# Tuning a nanobody against an Amycolatopsis anti-sigma factor antagonist

The most distinctive residue at this site is a target glutamate on a β-strand, which offers the nanobody hydrogen bonds through both its backbone and its side chain. The target is an anti-sigma factor antagonist from an unclassified Amycolatopsis. All structures and binding outcomes here come from calculation, not experiment.

Target sequence: MDQSPSWTAVGRDALLSYRTAHPEPGVAVVGIRGEMDLATAPLMADELAAVRRTGPERLVVDLGGVAFLSSAGIGALLKLDVECGRDGVDLALIPSEPVRRVLTLAGLTECFTIIEPPSEEADRRRLA

Starting nanobody: EVQLLESGGGLVQPGGSLRLSCAASGRTSSIKAMGWFRQAPGKGREFVATIVWSVGFTYYGDSVKGRFTISRDNSKNTAYLQMNSLRAEDTAVYYCAAQVKKYISLTNEKPFLYWGQGTQVTVSS

Here is the predicted structure of the unmutated complex.
Amino acid sequence: MDQSPSWTAVGRDALLSYRTAHPEPGVAVVGIRGEMDLATAPLMADELAAVRRTGPERLVVDLGGVAFLSSAGIGALLKLDVECGRDGVDLALIPSEPVRRVLTLAGLTECFTIIEPPSEEADRRRLA
Amino acid sequence: EVQLLESGGGLVQPGGSLRLSCAASGRTSSIKAMGWFRQAPGKGREFVATIVWSVGFTYYGDSVKGRFTISRDNSKNTAYLQMNSLRAEDTAVYYCAAQVKKYISLTNEKPFLYWGQGTQVTVSS
């Protein structure tokens, strides 16, 4: 956490940003914050694909800072899941509460490995 | 079905260390997370630590953070709990548990469907 890279903006007005860390050999962690909507989700999908192509064994996408996930955002995550499966990359998602609700309503919680943090930890991720 | 077998418990002096092992057998490819819980005499079961199997993500209870480390050896289908700086309040039966669904709760007991029989840890003052 203390040694994470600076956040990189995606799309205009920095409505979505991300950062990538490699805490262990073979592990990539992508933190995402903001809104994954029709405008930002395709751009974020391109960045996630770039991280996947670096060849990690395991990829964790930390969505704890994502305040809004549209259908385009769901599409970006599903595309990532398919591509990780093809490449033999183990993928896990850490949701924010809005993301958890959207995935639940869409019936997709069994499509992904989802790491549900306790409510206190989720609050810390939102404030960070 | 998944079967879990704990080992490594025992009697130790305060400040000492123990390493618990939890060997999984059966449908081990279904394991998505493994965790440790403990129950002291006269108390409810307390969350200790969880590891997410595929990506190695770990989470700890506040009372053990910094002193305990959960790890795994995928080739042996085994989780470990390294317990350092042991205190009298760590005295408990320690249970290994496993989740087999892709939706993983880090601390809630209910999603842990498979449980070991427990191993006693006693820290004598």
């Amino acid at each position: 956490m203390d040694q994470s890279p600076s956040w990189t903006a995606v799309g205009r007005d920095a409505l979505l940003s991300y950062r990538t860390a490699h805490p262990e050999p073979g592990v990539a962690v992508v933190g995402i914050r903001g809104e994954m909507d029709l405008a930002t989700a395709p751009l974020m999908a391109d960045e996630l694909a770039a991280v996947r192509r670096t060849g990690p064994e395991r990829l964790v996408v930390d969505l704890g800072g994502v305040a809004f996930l549209s259908s385009a955002g769901i599409g970006a995550l599903l595309k990532l899941d398919v591509e990780c499966g093809r490449d033999g990359v183990d993928l896990a998602l850490i949701p924010s509460e809005p993301v958890r609700r959207v995935l639940t309503l869409a019936g997709l919680t069994e499509c992904f490995t989802i790491i549900e943090p306790p409510s206190e930890e989720a609050d810390r991720r939102r404030l960070a | 079905e998944v079967q879990l077998l704990e080992s490594g418990g025992g009697l130790v002096q305060p400040g000492g260390s123990l390493r618990l092992s939890c060997a999984a057998s059966g449908r081990t490819s279904s394991i998505k997370a493994m965790g440790w819980f403990r129950q002291a005499p006269g108390k409810g079961r307390e969350f200790v630590a969880t590891i997410v199997w595929s990506v190695g993500f770990t989470y700890y209870g506040d009372s053990v953070k910094g002193r305990f480390t959960i790890s795994r050896d995928n080739s042996k289908n085994t989780a470990y709990l390294q317990m350092n700086s042991l205190r009298a309040e760590d005295t408990a039966v320690y249970y290994c548990a496993a989740q087999v669904k892709k939706y993983i709760s880090l601390t809630n007991e209910k999603p842990f469907l498979y449980w070991g029989q427990g191993t006693q840890v006693t820290v004598s003052s």

Numbering is sequential along each chain, with no antibody scheme. The binder's CDR3 pairs its backbone with that glutamate, Glu116, and with target Ile114. In CDR2, binder Val55 rests on a patch formed by target Arg58, Val60, Asp90 and Ala92. Every substitution is in the binder, and each design is compared with the incumbent, the best so far.

## 1. Position 55

With phenylalanine in place of Val55, predicted binding is weaker. Valine sits on the target's Arg58–Val60 patch, but the variant has no reliable pose, so contacts cannot explain the loss. The starting nanobody remains the incumbent.

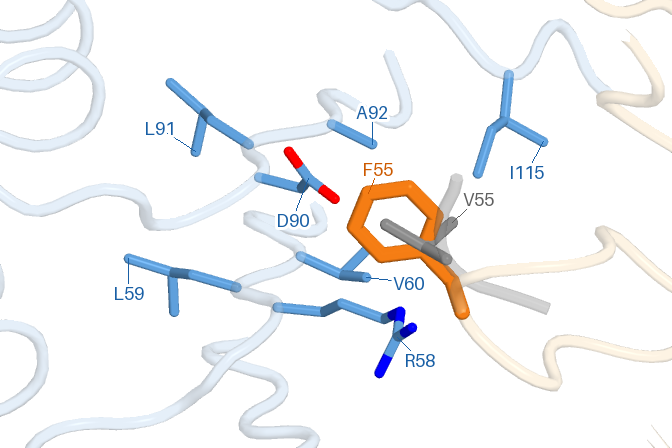
Phenylalanine (orange) in place of Val55 (gray), with target residues in blue, including Arg58, Val60, Asp90 and Ala92. In every panel, a dashed line is a polar contact in that particular model; some don't hold up in repeat predictions, and the text doesn't count them.

## 2. Positions 57, 59 and 103

Tryptophan in place of Phe57, phenylalanine in place of Tyr59 and lysine in place of Tyr103 send computed binding sharply down. No trustworthy pose emerges. Tyr103 lies against target Arg100 and hydrogen-bonds to Glu116, so lysine might suffer from the nearby positive charge, although either CDR2 change could also contribute.

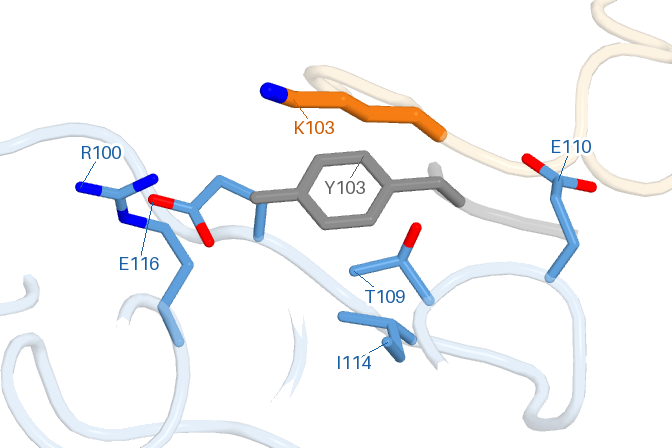
Lysine in place of Tyr103, overlaid on the earlier pose near target Arg100, Ile114 and Glu116.

## 3. Positions 55, 57 and 102

Phenylalanine in place of Val55, isoleucine in place of Phe57 and arginine in place of Lys102 make predicted binding stronger, giving a new incumbent. Phe55 extends its patch to target Leu91, while Ile57 only grazes target Val60 and Ile115. Arg102 keeps lysine's hydrogen bond to the target's Cys111 backbone and adds bonds to the Glu110 backbone and Thr113, as suits a broad guanidinium group.

Since Phe55 alone is unfavorable in design 1, its context matters. Perhaps a smaller residue at 57 makes room for the ring.

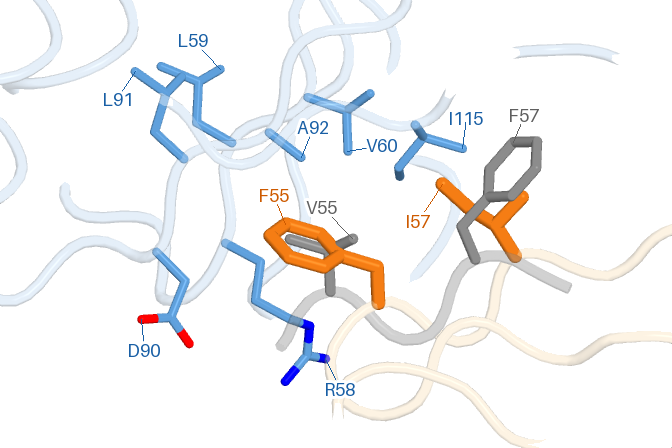
Phenylalanine in place of Val55 and isoleucine in place of Phe57, near target Val60, Leu91 and Ile115.

## 4. Position 107

Serine in place of Thr107 has a positive predicted effect and is carried forward. It removes a methyl group from CDR3, but both residues merely brush target Pro118, so the contacts leave the gain unexplained.

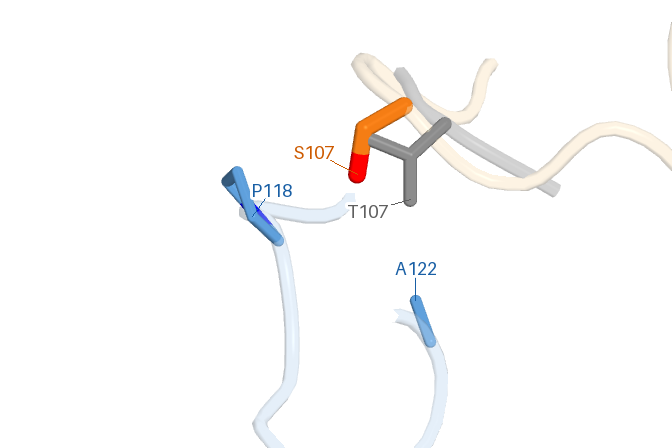
Serine in place of Thr107, beside target Pro118 and Ala122.

## 5. Positions 59, 103 and 104

With tryptophan in place of Tyr59, serine in place of Tyr103 and valine in place of Ile104, the modelled interaction gets much weaker. The variant cannot be placed reliably. Serine is probably too small to cover target Thr109, Ile114 and Glu116 as tyrosine does, but the other changes may disturb packing at target Pro118 and Ile115.

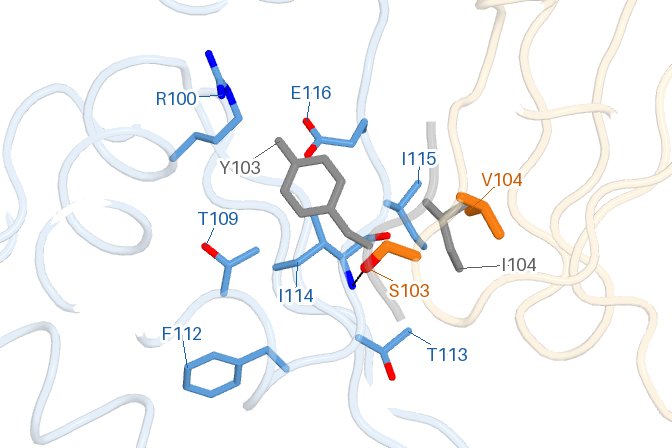
Valine in place of Ile104 and serine in place of Tyr103, near target Ile114, Ile115 and Glu116.

## 6. Positions 59, 102 and 103

Histidine in place of Tyr59, tyrosine in place of Arg102 and glutamine in place of Tyr103 have a large negative predicted effect. There is no dependable pose to inspect. Removing the guanidinium at 102 and the ring at 103 together plausibly loosens CDR3's hold around target Thr113 and Ile114.

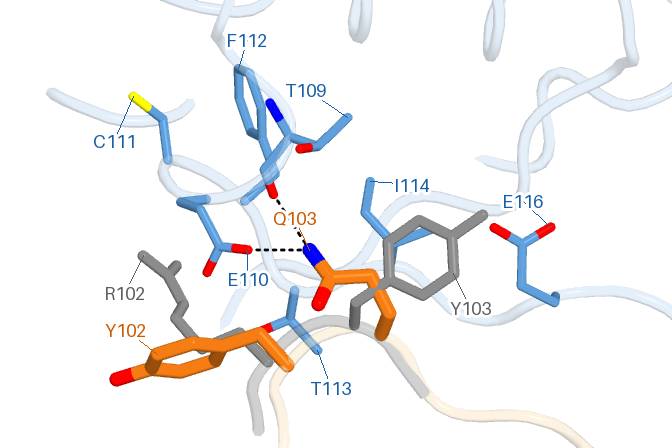
Tyrosine in place of Arg102 and glutamine in place of Tyr103, near target Glu110, Thr113 and Glu116.

## 7. Positions 52, 54 and 102

This design has tyrosine in place of Val52, glutamine in place of Ser54 and glutamate in place of Arg102, and computed binding goes far down. Its pose is uncertain. Glutamate's side chain cannot donate arginine's hydrogen bonds to the target backbone, and tyrosine might crowd target Ile115, but neither cause is isolated.

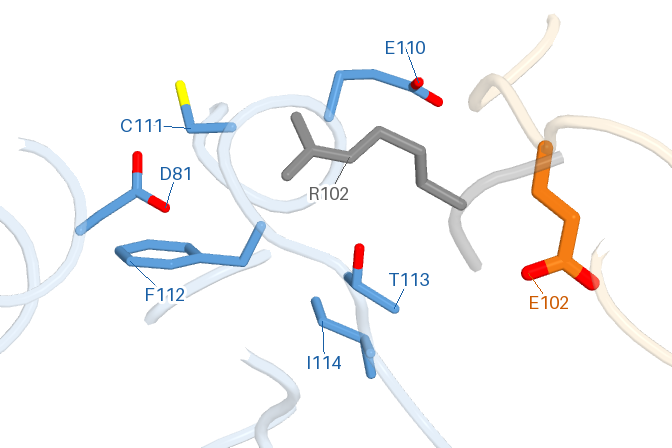
Glutamate in place of Arg102, overlaid on the earlier pose near target Glu110, Cys111 and Thr113.

## 8. Positions 54, 102 and 106

Arginine in place of Ser54, glutamine in place of Arg102 and glutamate in place of Leu106 leave predicted binding much weaker. Without a credible pose, the reasons are tentative. Arg54 could repel target Arg58, Gln102 has less reach, and Glu106 puts charge where leucine meets the nonpolar target Ile115 and Pro118.

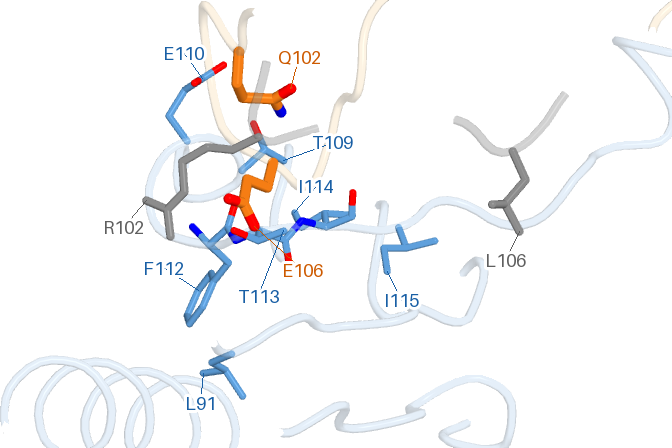
Glutamine in place of Arg102 and glutamate in place of Leu106, overlaid on the earlier pose near target Glu110, Thr113 and Ile115.

## 9. Position 108

Valine in place of Asn108 leaves computed binding essentially unchanged. Neither residue makes lasting contact with the target, which fits the neutral result. The incumbent keeps asparagine.

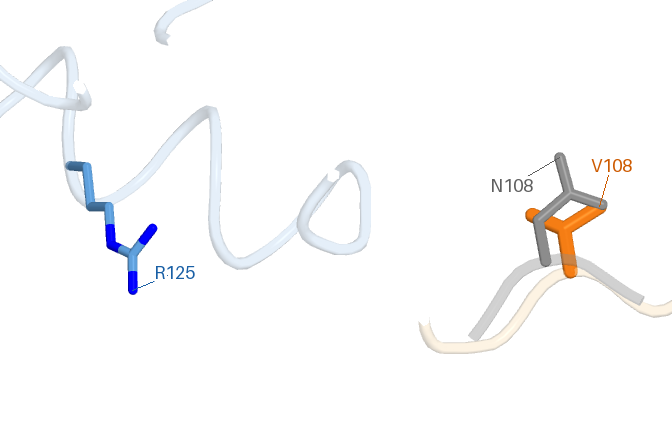
Valine in place of Asn108, shown with target Arg125.

## 10. Position 102

With asparagine in place of Arg102, the modelled interaction gets weaker. Backbone pairing with target Ile114 survives, but the hydrogen bonds to target Glu110, Cys111 and Thr113 disappear, along with packing against Phe112. This lone substitution suggests that the side chain needs length to engage this stretch.

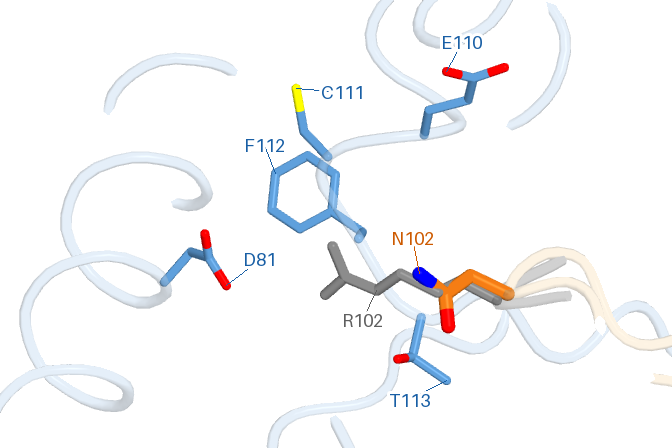
Asparagine in place of Arg102, near target Glu110, Cys111, Phe112 and Thr113.

## 11. Positions 54, 55 and 105

For glutamine in place of Ser54, tryptophan in place of Phe55 and tyrosine in place of Ser105, the predicted effect is negative. Yet Gln54 adds a hydrogen bond to target Asp90, Trp55 reaches target Thr113, and Tyr105 settles against target Glu116. These added contacts do not explain the loss, a reminder that touching more is not the same as fitting better.

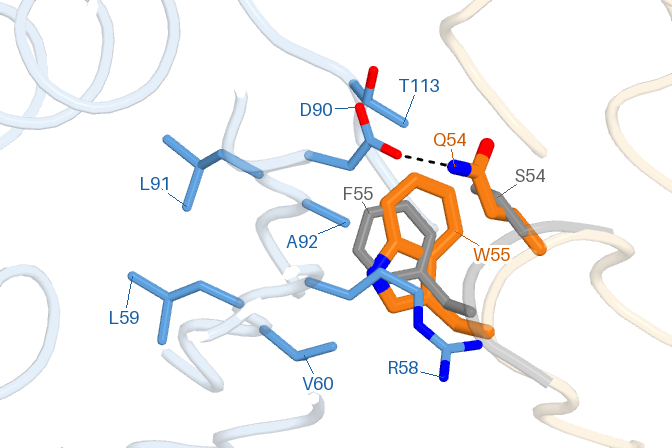
Tryptophan in place of Phe55 and glutamine in place of Ser54, near target Arg58, Asp90 and Thr113.

## 12. Positions 55, 102 and 106

Valine in place of Phe55, lysine in place of Arg102 and valine in place of Leu106 leave predicted binding about level, and the incumbent stays. Val55 loses target Leu91, and Lys102 lacks the hydrogen bonds to target Glu110 and Thr113. Val106 gains packing against target Glu116 and Pro117, so opposing effects may cancel.

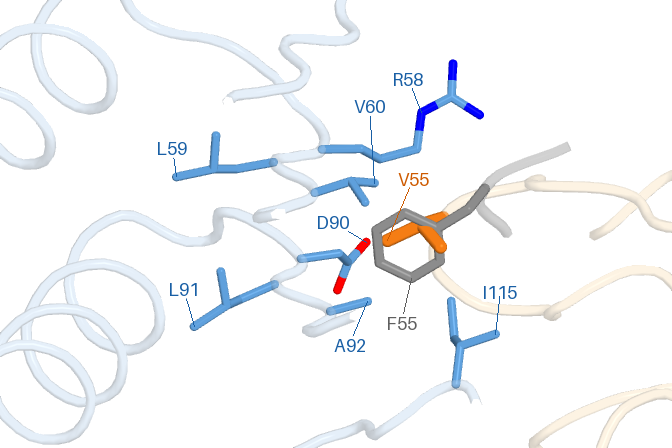
Valine in place of Phe55, near target Arg58, Val60 and Leu91.

## 13. Position 55

With valine in place of Phe55 alone, computed binding goes down steeply. Contact with target Leu91 is lost, binder Ile104 leaves target Ile115, and binder Arg72 sits close to the like-charged target Arg58. The ring appears to fill this patch well in the incumbent, the opposite of the preference seen in the starting nanobody.

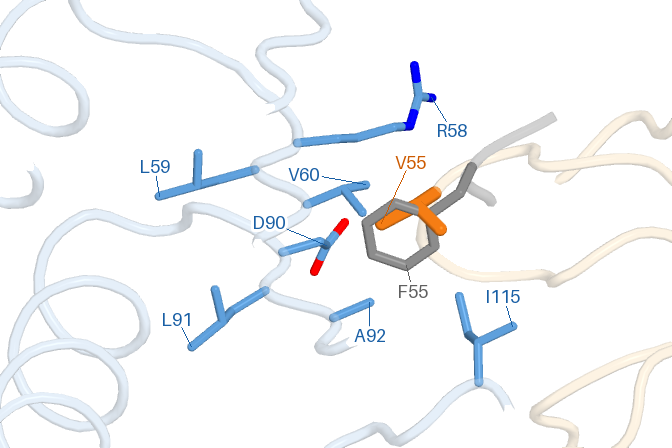
Valine in place of Phe55, with target Val60, Asp90, Leu91 and Ala92.

## 14. Positions 102, 103 and 108

Lysine in place of Arg102, phenylalanine in place of Tyr103 and serine in place of Asn108 make the modelled interaction much weaker. Lys102 gives up hydrogen bonds to target Glu110 and Thr113, while Phe103 loses the bond to target Glu116 and contact with Thr109. Position 108 still has no steady partner. The lost hydrogen bonds are a likely cause, though their shares cannot be separated.

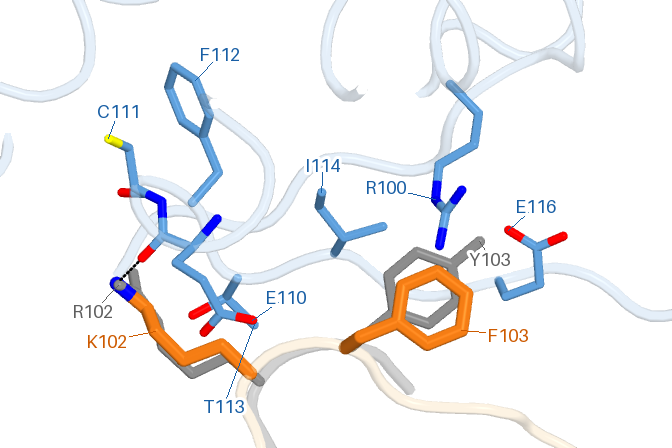
Lysine in place of Arg102 and phenylalanine in place of Tyr103, near target Glu110, Thr113 and Glu116.

## 15. Position 106

With valine in place of Leu106 alone, computed binding goes up, and this design becomes the incumbent. Valine keeps the backbone bond to target Glu116 and contact with Pro118, trading Ile115 for packing against Glu116 and Pro117. Binder Tyr59 now reaches target Ile115 and Pro117. The shorter, β-branched residue probably suits strand pairing and leaves tyrosine more room.

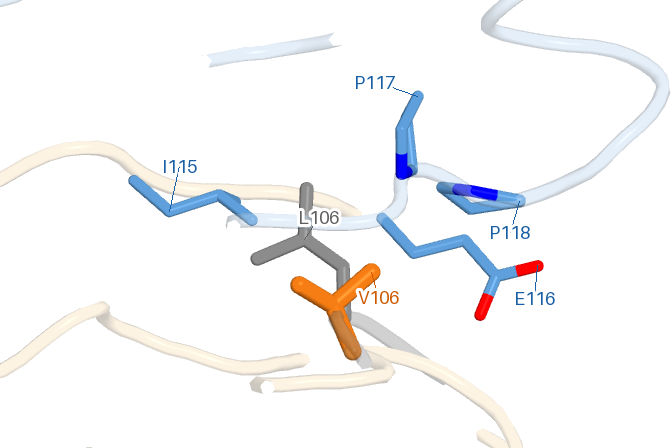
Valine in place of Leu106, beside target Ile115, Glu116, Pro117 and Pro118.

## 16. Positions 54, 110 and 111

Aspartate in place of Ser54, aspartate in place of Lys110 and alanine in place of Pro111 have a positive predicted effect, and all three join the incumbent. Asp54 keeps serine's backbone hydrogen bond to target Arg58, while binder positions 110 and 111 make no steady contact. Attraction to Arg58 or altered CDR3 flexibility might help, but the contacts do not settle it.

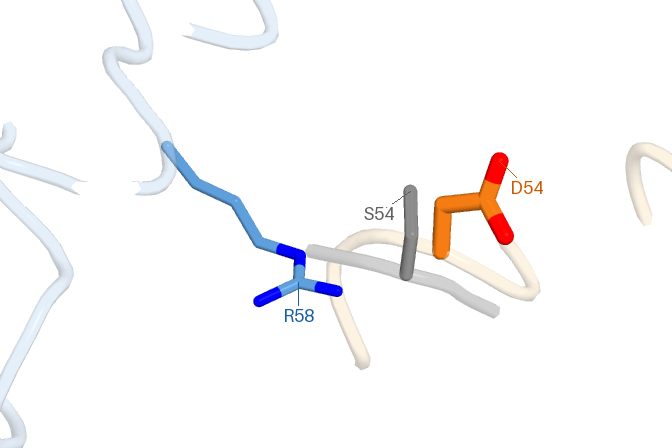
Aspartate in place of Ser54, beside target Arg58.

## 17. Positions 55, 103 and 104

With tryptophan in place of Phe55, arginine in place of Tyr103 and valine in place of Ile104, predicted binding is far weaker. Trp55 exchanges target Leu91 for Thr113. Arg103 forms a salt bridge with target Glu116 but loses Thr109 and approaches the positive Arg100, while Val104 preserves backbone pairing. Repulsion or poorer packing may outweigh the salt bridge.

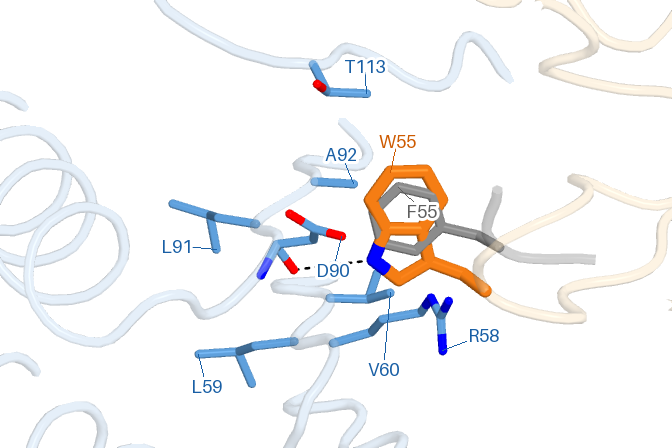
Tryptophan in place of Phe55, near target Arg58, Leu91 and Thr113.

## 18. Positions 55, 57 and 107

Valine in place of Phe55, phenylalanine in place of Ile57 and threonine in place of Ser107, all starting residues, have a strongly negative predicted effect. Val55 retains only target Arg58 and Val60. Phe57 adds target Ile94, and Thr107 still meets target Pro118. The loss agrees with designs 4 and 13, and suggests that a ring at 57 does not make up for the other reversions.

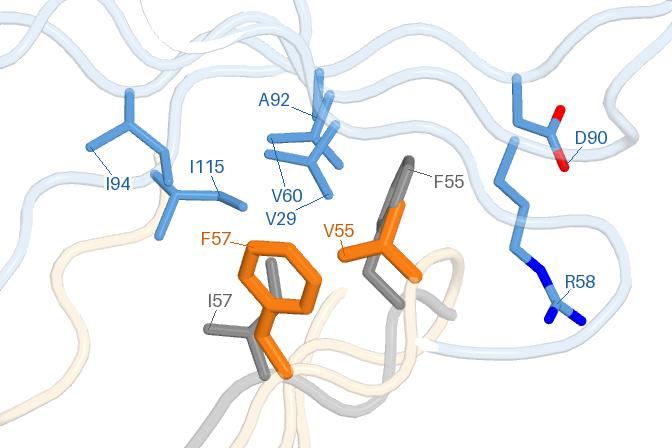
Valine in place of Phe55 and phenylalanine in place of Ile57, near target Arg58, Val60 and Ile94.

## What this target wants from a binder

Design 16 is the best overall, with far stronger predicted binding than the start and a confidently modelled interface. It carries Asp54, Phe55, Ile57, Arg102, Val106, Ser107, Asp110 and Ala111.

Final nanobody: EVQLLESGGGLVQPGGSLRLSCAASGRTSSIKAMGWFRQAPGKGREFVATIVWDFGITYYGDSVKGRFTISRDNSKNTAYLQMNSLRAEDTAVYYCAAQVKRYISVSNEDAFLYWGQGTQVTVSS

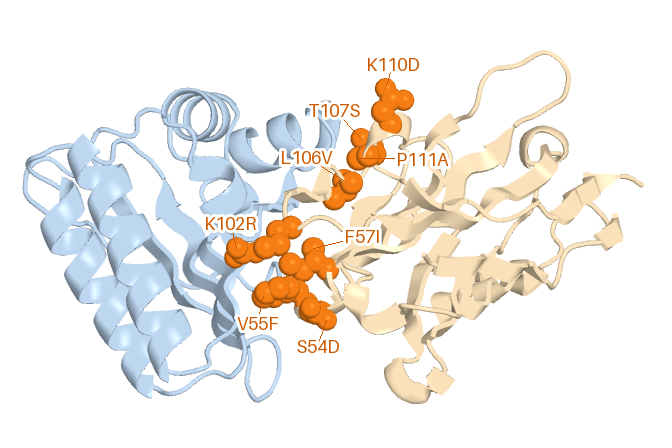
The final complex, with the target pale blue, the binder pale orange and side chains that differ from the start as orange spheres.

The predictions favor a CDR3 whose backbone at 102, 104 and 106 pairs with target Ile114 and Glu116. Along it, they prefer a long hydrogen-bond donor, arginine, at 102 for the target's Glu110–Thr113 stretch, a compact valine at 106 beside the target prolines, and serine over threonine at 107. Tyrosine at 103 supplies both packing and a hydrogen bond to target Glu116. Every design replacing it fares much worse, though always with other substitutions present.

In CDR2, the predictions favor phenylalanine at 55 over the target's Arg58, Val60 and Asp90–Ala92 patch, in the company of Ile57 and Arg102. Binder Val52 and Tyr59 cover target Ile115. Aspartate at 54 is compatible with target Arg58, although its own contribution is unknown.

The predictions argue against shortening 102 to asparagine or adding Phe55 to the otherwise unchanged starting nanobody. On weaker evidence from combined substitutions, they also discourage tryptophan at 55, positive charge at 103 and negative charge at 102 or 106.